# Fitting a minibinder to an HNHc domain containing protein

A lone tryptophan sits in a loop at this site on the target, an HNHc domain containing protein. Just before it runs a short helix that mixes charged side chains with alanines, a methionine and a threonine.

Target sequence: MLKESLEQFTAPVYGKTKRTPETYKTVATRCKNQLVEFINEYQSVKNDQQLLREIRNDIDEKIRRYHEYCIKQRDNMAAHYYEQGADEDTDFEHLIPLGRIRDLLLDGSITIEQALNAPTVTLSRAKHAMLKDTGWSSKTPNMWLPFERYTNVFDAKYQTHDGTTVDPATWTLEKHYEYFKHLNI

The binder has 65 residues and three helices.

Starting sequence: MSKAEEFEELRALATPEELREAARRYEAGILEAIRRGGFTSSEPPFERFLAELKRRIAERARARQ

Folding the sequences together gives this model.
Amino acid sequence: MLKESLEQFTAPVYGKTKRTPETYKTVATRCKNQLVEFINEYQSVKNDQQLLREIRNDIDEKIRRYHEYCIKQRDNMAAHYYEQGADEDTDFEHLIPLGRIRDLLLDGSITIEQALNAPTVTLSRAKHAMLKDTGWSSKTPNMWLPFERYTNVFDAKYQTHDGTTVDPATWTLEKHYEYFKHLNI
Amino acid sequence: MSKAEEFEELRALATPEELREAARRYEAGILEAIRRGGFTSSEPPFERFLAELKRRIAERARARQ
Repeated sequence: MLKESLEQFTAPVYGKTKRTPETYKTVATRCKNQLVEFINEYQSVKNDQQLLREIRNDIDEKIRRYHEYCIKQRDNMAAHYYEQGADEDTDFEHLIPLGRIRDLLLDGSITIEQALNAPTVTLSRAKHAMLKDTGWSSKTPNMWLPFERYTNVFDAKYQTHDGTTVDPATWTLEKHYEYFKHLNI
Repeated sequence: MSKAEEFEELRALATPEELREAARRYEAGILEAIRRGGFTSSEPPFERFLAELKRRIAERARARQ
């Protein structure tokens, strides 16, 4: 089968968690429950900007911790995508900055499951440094085309972990979630 | 003005080809530093990248005249 052949080519980029299914499910369930509580609290706060900021930070931390416990503990950093031609000197990157994913979650544009399955890429360390130096590590001028922001700093080619070529001009956030809906918890 | 703000000004003036070529050289500089096992204090790749963009933009402007 073509998909099985492509999975062999991309296995190092996206791997299965080393944690047991029970532990992984428990961490995911706890993350979802805590996020619901934080979202409800955020929506109940009226005029306390410090508390609102703290709740936003709590949401960010919970999403990031989910990725850390389920992704970054693997031999290869598991990600939905990888930069073609990237070698062993790679970094894990969110295609949409985490703060923007949080904002989408808080305004109801995405679900908790979608926040936990937000698009990620394995990117060369050099390109990641270029994003940081130029200030583009935190900018998302067009969230509906997550790969487009990188074109403001460098030219690169991407593929899904299982080998499908990504066209930054047409690979939408909606396409991302449809393509990877089997990874939802 | 920060270096990141300077980049935004230069990016707005550069053609896609100028940006792509300067970025390729910038990336090569970072990769070379990584291969050497660390950073030398005399090699600020981002500042060289900005200077390269300025140089290319200026050369194009002169050639157009």

Every structure here is predicted, and every outcome reflects a computed assessment of the interface rather than a measurement. Each mutant is made from the incumbent, meaning the best design so far, and compared with it.

## K3P

Binder Lys3, early in helix 1, becomes proline. The starting design has no reliable placement on the target, so none of its residues has assignable contacts. Predicted affinity decreases, and the placement stays uncertain. Proline restricts the backbone and may disturb the start of the helix.

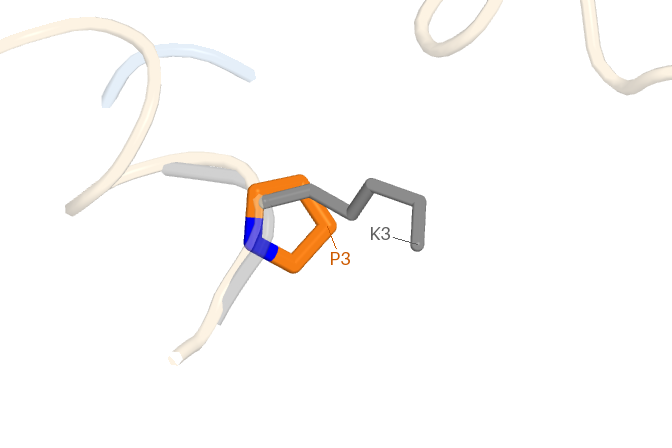
K3P, with the old binder overlaid on the new pose, the old side chain gray and the new one orange; target residues, otherwise blue, are too distant to appear. Dashes in these pictures mark polar contacts in a single prediction; only those that persist from model to model count as bonds in the text.

## F46G

Glycine replaces Phe46 in binder helix 3, which has no defined partner in the starting design. Predicted affinity is lower. The mutant also lacks a dependable pose, but losing a large nonpolar ring and making a helix more flexible are both plausible costs.

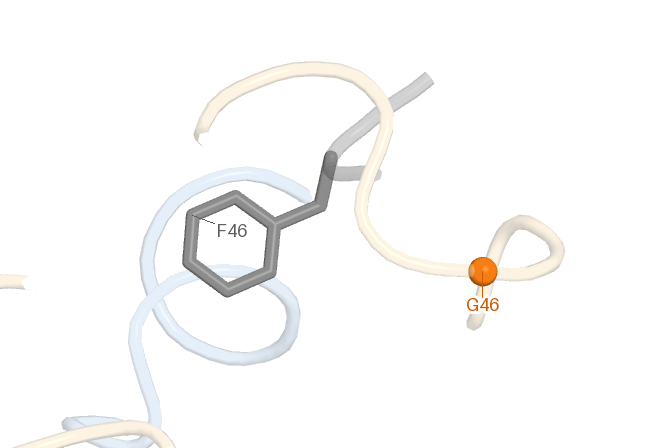
F46G, with the old binder overlaid on the new pose and no target residue in range.

## E27D

Glu27, in helix 2 of the unplaced binder, is shortened to aspartate. The result is lower predicted affinity, again without a trustworthy pose. Since the charge is preserved, shorter reach or aspartate's weaker helix preference may be responsible.

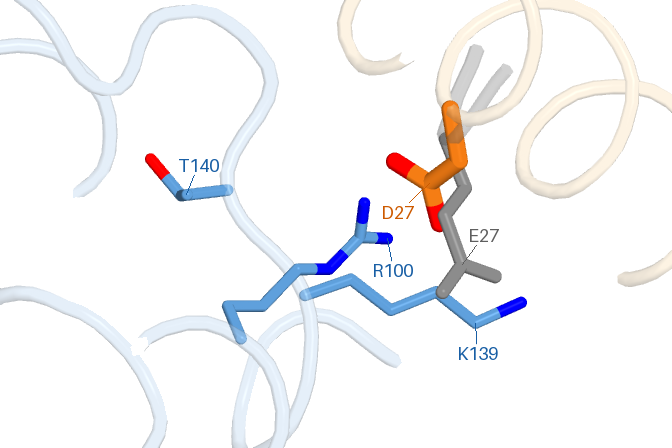
E27D near target Arg100, Lys139 and Thr140, with the old binder overlaid on the new pose.

## R11Q

Arg11 in binder helix 1, with no established contacts, becomes neutral glutamine. Predicted affinity is about the same. Gln11 hydrogen-bonds to the backbone of target Asn152, but this brings no net advantage, and arginine stays.

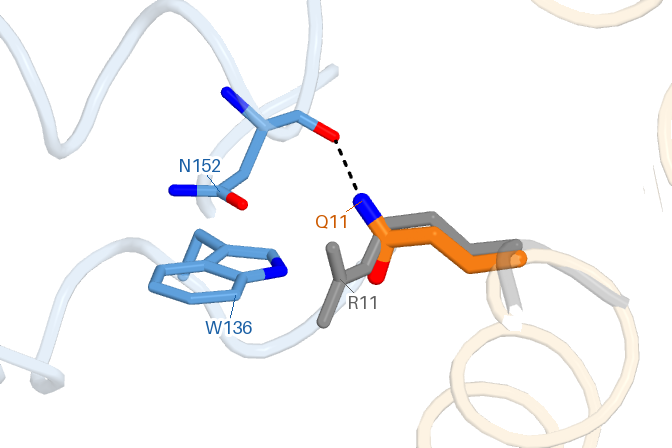
R11Q beside target Trp136 and Asn152.

## I57L

Ile57 in binder helix 3, also without a known partner, changes to its isomer leucine. Predicted affinity decreases. No reliable interface emerges to explain why, though moving the side chain's branch could upset the binder's own packing.

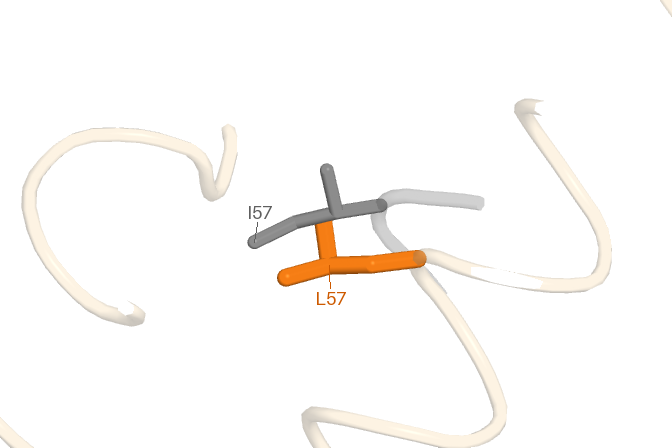
I57L, with no target residue close enough to draw.

## Y26K

Lysine replaces Tyr26 in binder helix 2, whose position against the target is unresolved. This mutant has lower predicted affinity and remains unplaced. Trading a broad ring for a flexible, charged chain may remove useful packing surface.

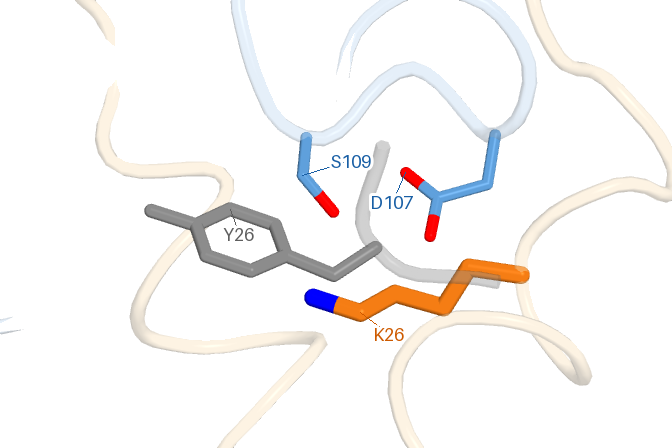
Y26K near target Asp107 and Ser109, with the old binder overlaid on the new pose.

## E8A and A23R

Binder Glu8 in helix 1 becomes alanine, and Ala23 in helix 2 becomes arginine. Neither has assignable contacts beforehand. Predicted affinity is lower for the pair. It removes an acid and adds a bulky positive group, but with the pose still uncertain, neither change can be singled out.

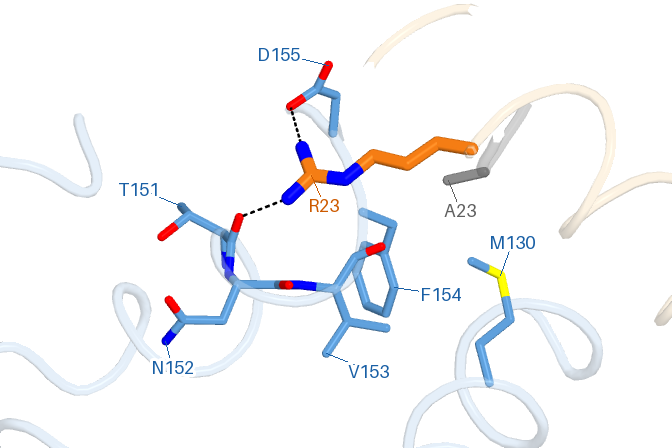
A23R near target Met130, Asn152, Val153 and Asp155.

## A14V

Ala14, in the loop between the binder's first two helices and without a defined partner, becomes valine. Predicted affinity increases sharply, and this mutant becomes the incumbent.

The binder now has a credible pose, yet Val14 makes no consistent contact with the target. The effect is probably indirect: a branched side chain may restrict the loop or improve internal packing, helping the helices line up.

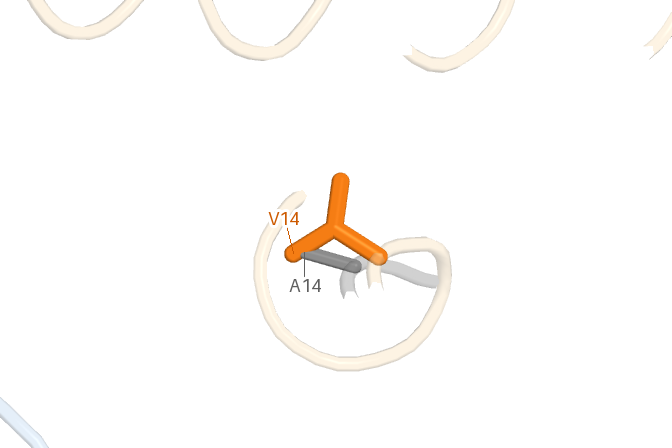
A14V, with no target residue nearby.

## I30V and L31F

In the new incumbent, Ile30 and Leu31 of helix 2 both rest against target Ala126. They become valine and phenylalanine, respectively. Predicted affinity is far lower, and the binder loses its defined pose.

Alanine offers only a methyl group, so packing around it probably demands a close fit. Shrinking one neighbor while enlarging the other may spoil that fit, although their effects cannot be separated.

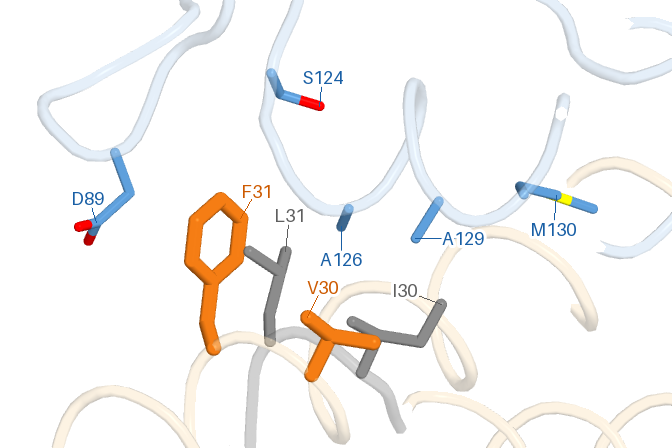
I30V and L31F near target Ser124, Ala126, Ala129 and Met130.

## G29A and E43S

Binder Gly29 in helix 2 becomes alanine, and Glu43 in helix 3 becomes serine. Neither touches the target consistently. Predicted affinity increases, and both substitutions are carried forward.

The new residues make no steady target contacts either. Alanine may stabilize helix 2, and removing a negative charge may improve the electrostatics, but either or both could account for the gain.

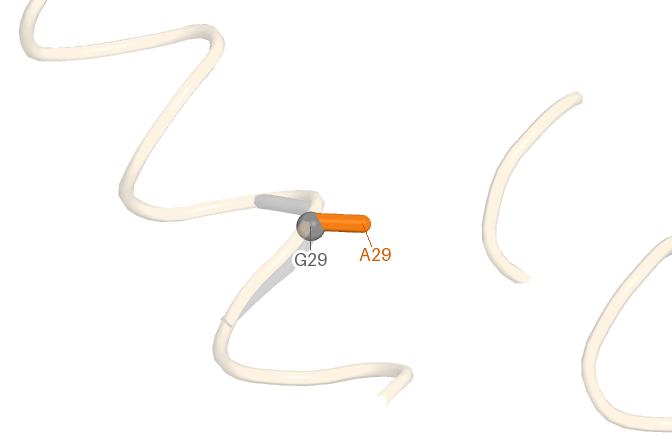
G29A, with no target residue within drawing distance.

## F46Y

Binder Phe46 now lies against target Asp133 and Thr134, and tyrosine adds a hydroxyl to its ring. Predicted affinity decreases steeply.

Tyr46 keeps both packing partners and even hydrogen-bonds to the Asp133 backbone, so the contacts alone do not explain the loss. Stripping water from the hydroxyl, or making room for it, may cost more than the bond returns.

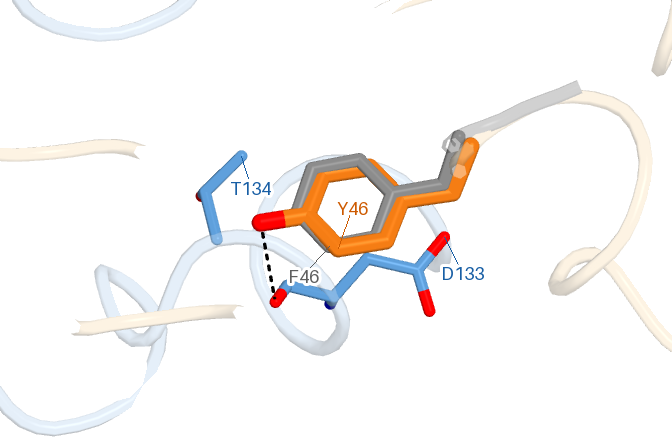
F46Y against target Asp133 and Thr134.

## A23L

Binder Ala23, which only grazes target Met130 and Val153, grows to leucine. Predicted affinity is higher, making this the incumbent.

Leu23 packs against both residues, apparently filling a hydrophobic space that alanine could hardly reach. Elsewhere, binder Phe39 gains packing on target Arg125, while binder Arg20 loses its packing on target Asp155.

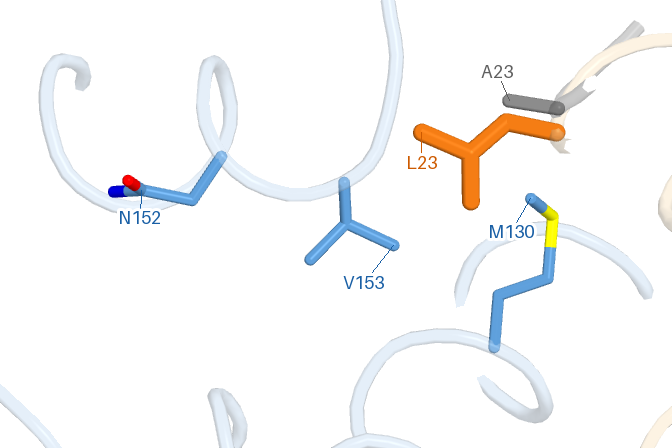
A23L beside target Met130, Asn152 and Val153.

## L23Y and I34E

Binder Leu23, seated on target Met130 and Val153, becomes tyrosine. Ile34, farther along helix 2 and against target Arg125, becomes glutamate. Predicted affinity is much lower, and no dependable pose remains.

Tyrosine may be too large or polar for its spot. Glutamate could in principle pair with arginine, but it gives up isoleucine's nonpolar surface. Either change could be the cause.

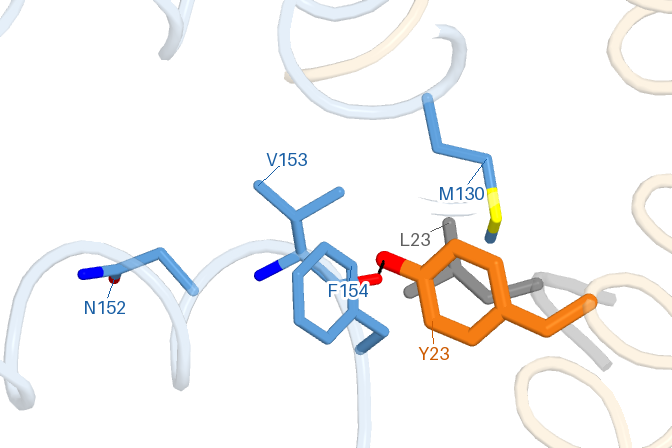
L23Y near target Met130, Asn152, Val153 and Phe154.

## L23I and L31A

Isoleucine replaces binder Leu23, the partner of target Met130 and Val153, and alanine replaces Leu31, the partner of target Ala126. A large decrease in predicted affinity follows.

Ile23 retains Met130 but loses Val153, and Ala31 has no lasting target contact. Nearby, binder Glu27 shifts its packing from Met130 to Ala126, while binder Tyr26 stops packing on target Asp133 and hydrogen-bonds to the Met130 backbone. Weaker packing at both substituted positions may let helix 2 shift.

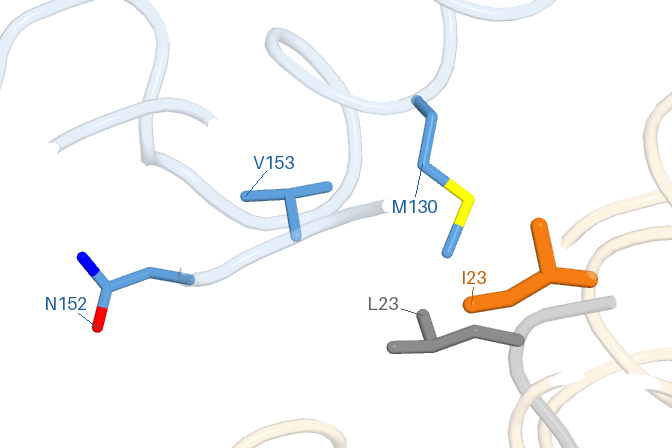
L23I beside target Met130, Asn152 and Val153.

## R20V and L31Y

In binder helix 2, Arg20 just brushes target Asp155 and Leu31 sits against target Ala126. They become valine and tyrosine, respectively. Predicted affinity is essentially unchanged, so the incumbent stays.

Val20 makes no steady contact, and Tyr31 only skims Ala126. Unless opposing effects cancel, Arg20 contributes little and position 31 can accept a ring. That casts some suspicion on I30V in the earlier pair, without isolating it.

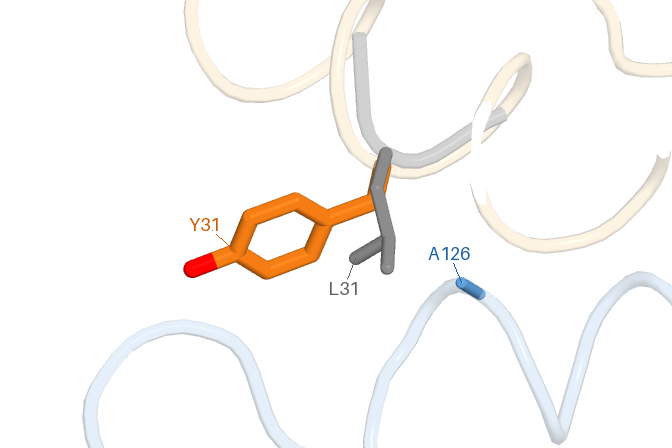
L31Y next to target Ala126.

## Y26K and F39Y

Binder Tyr26 now packs against target Met130 and Asp133 and hydrogen-bonds to the latter, while Phe39, in a binder loop, leans on target Arg125. With lysine at 26 and tyrosine at 39, predicted affinity is far lower.

Lys26 keeps both partners and forms a salt bridge with Asp133, and Tyr39 moves to target Ala129. In binder helix 1, however, Ala4 leaves target Thr134 and Glu8 loses its salt bridge to target Lys139. The new charge pair apparently cannot offset the rearrangement. Y26K alone also lowers predicted affinity in the starting design, but F39Y may contribute here.

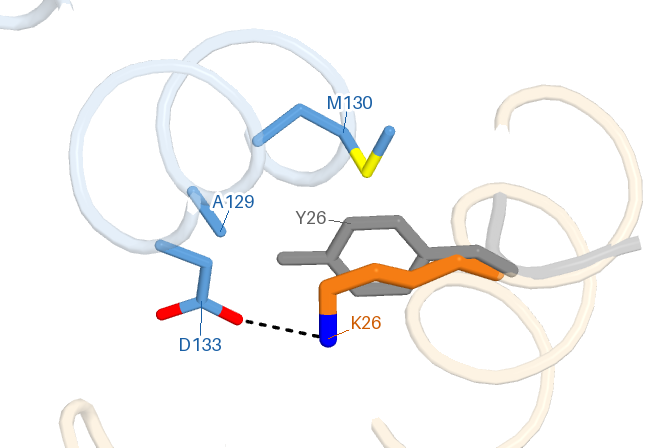
Y26K beside target Ala129, Met130 and Asp133.

## F46Q

Glutamine replaces binder Phe46, whose ring covers target Asp133 and Thr134. Predicted affinity decreases greatly.

Gln46 packs against Asp133 and hydrogen-bonds to its backbone, but loses Thr134. Together with the glycine and tyrosine mutants, this suggests that a purely nonpolar ring suits the position better than an added hydrogen bond does.

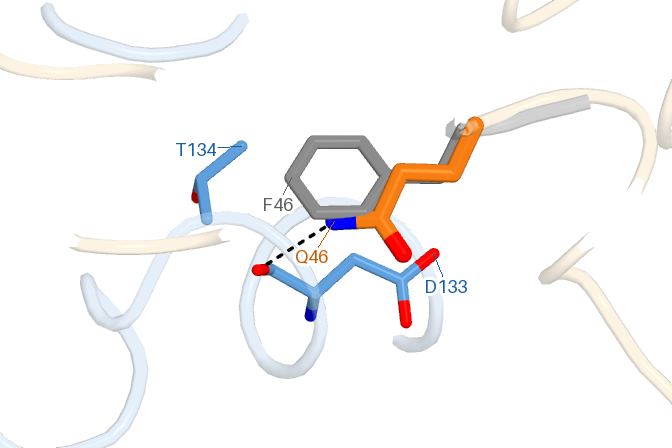
F46Q near target Asp133 and Thr134.

## A4N

Ala4 in binder helix 1, resting on target Thr134, becomes asparagine. Predicted affinity holds about level, and alanine is retained. Asn4 touches target Gly135 as well as Thr134, but its weaker helix preference may offset the extra contact.

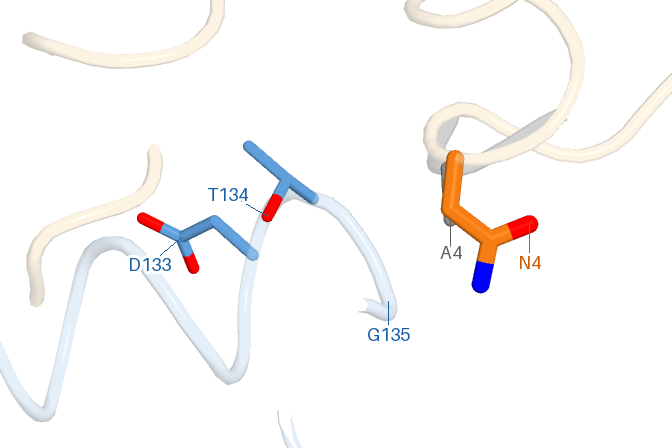
A4N beside target Asp133, Thr134 and Gly135.

## The resulting design and the target's preferences

The best design carries A14V, A23L, G29A and E43S. It has a confidently modelled interface and far higher predicted affinity than the start.

Final sequence: MSKAEEFEELRALVTPEELREALRRYEAAILEAIRRGGFTSSSPPFERFLAELKRRIAERARARQ

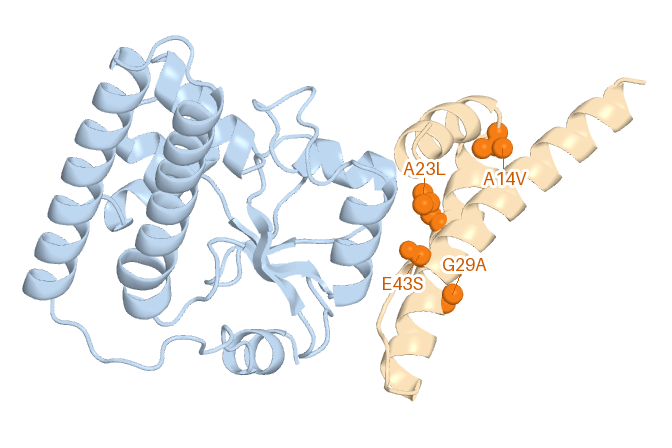
The final complex, with the target pale blue, the binder pale orange and the side chains that differ from the start as orange spheres.

The predictions favor well-fitted nonpolar packing along the target helix. The clearest cases are leucine at binder position 23, spanning target Met130 and Val153, and phenylalanine at 46, over target Asp133 and Thr134. Tyrosine at 26 is preferred to lysine, combining packing with a hydrogen bond to Asp133. Binder Ile30 and Leu31 cover target Ala126, and binder Ile34 and Phe39 meet target Arg125, though these four are only tested in paired substitutions.

Around this core, binder Glu8 and Arg11 both pack against target Trp136. Glu8 also hydrogen-bonds to it and pairs with target Lys139, while Arg11 hydrogen-bonds to target Asn152. Binder Glu27 forms a salt bridge with target Lys127, and binder Ser42 hydrogen-bonds to Asp133.

Away from the interface, the predictions favor valine at 14 and the Ala29 and Ser43 pair, possibly for structural support. They tolerate asparagine at 4 and the R20V and L31Y pair. They disfavor glycine or polar groups at 46, and combinations that erode the packing of helix 2. A new hydrogen bond or salt bridge is no guarantee of higher predicted affinity on this surface.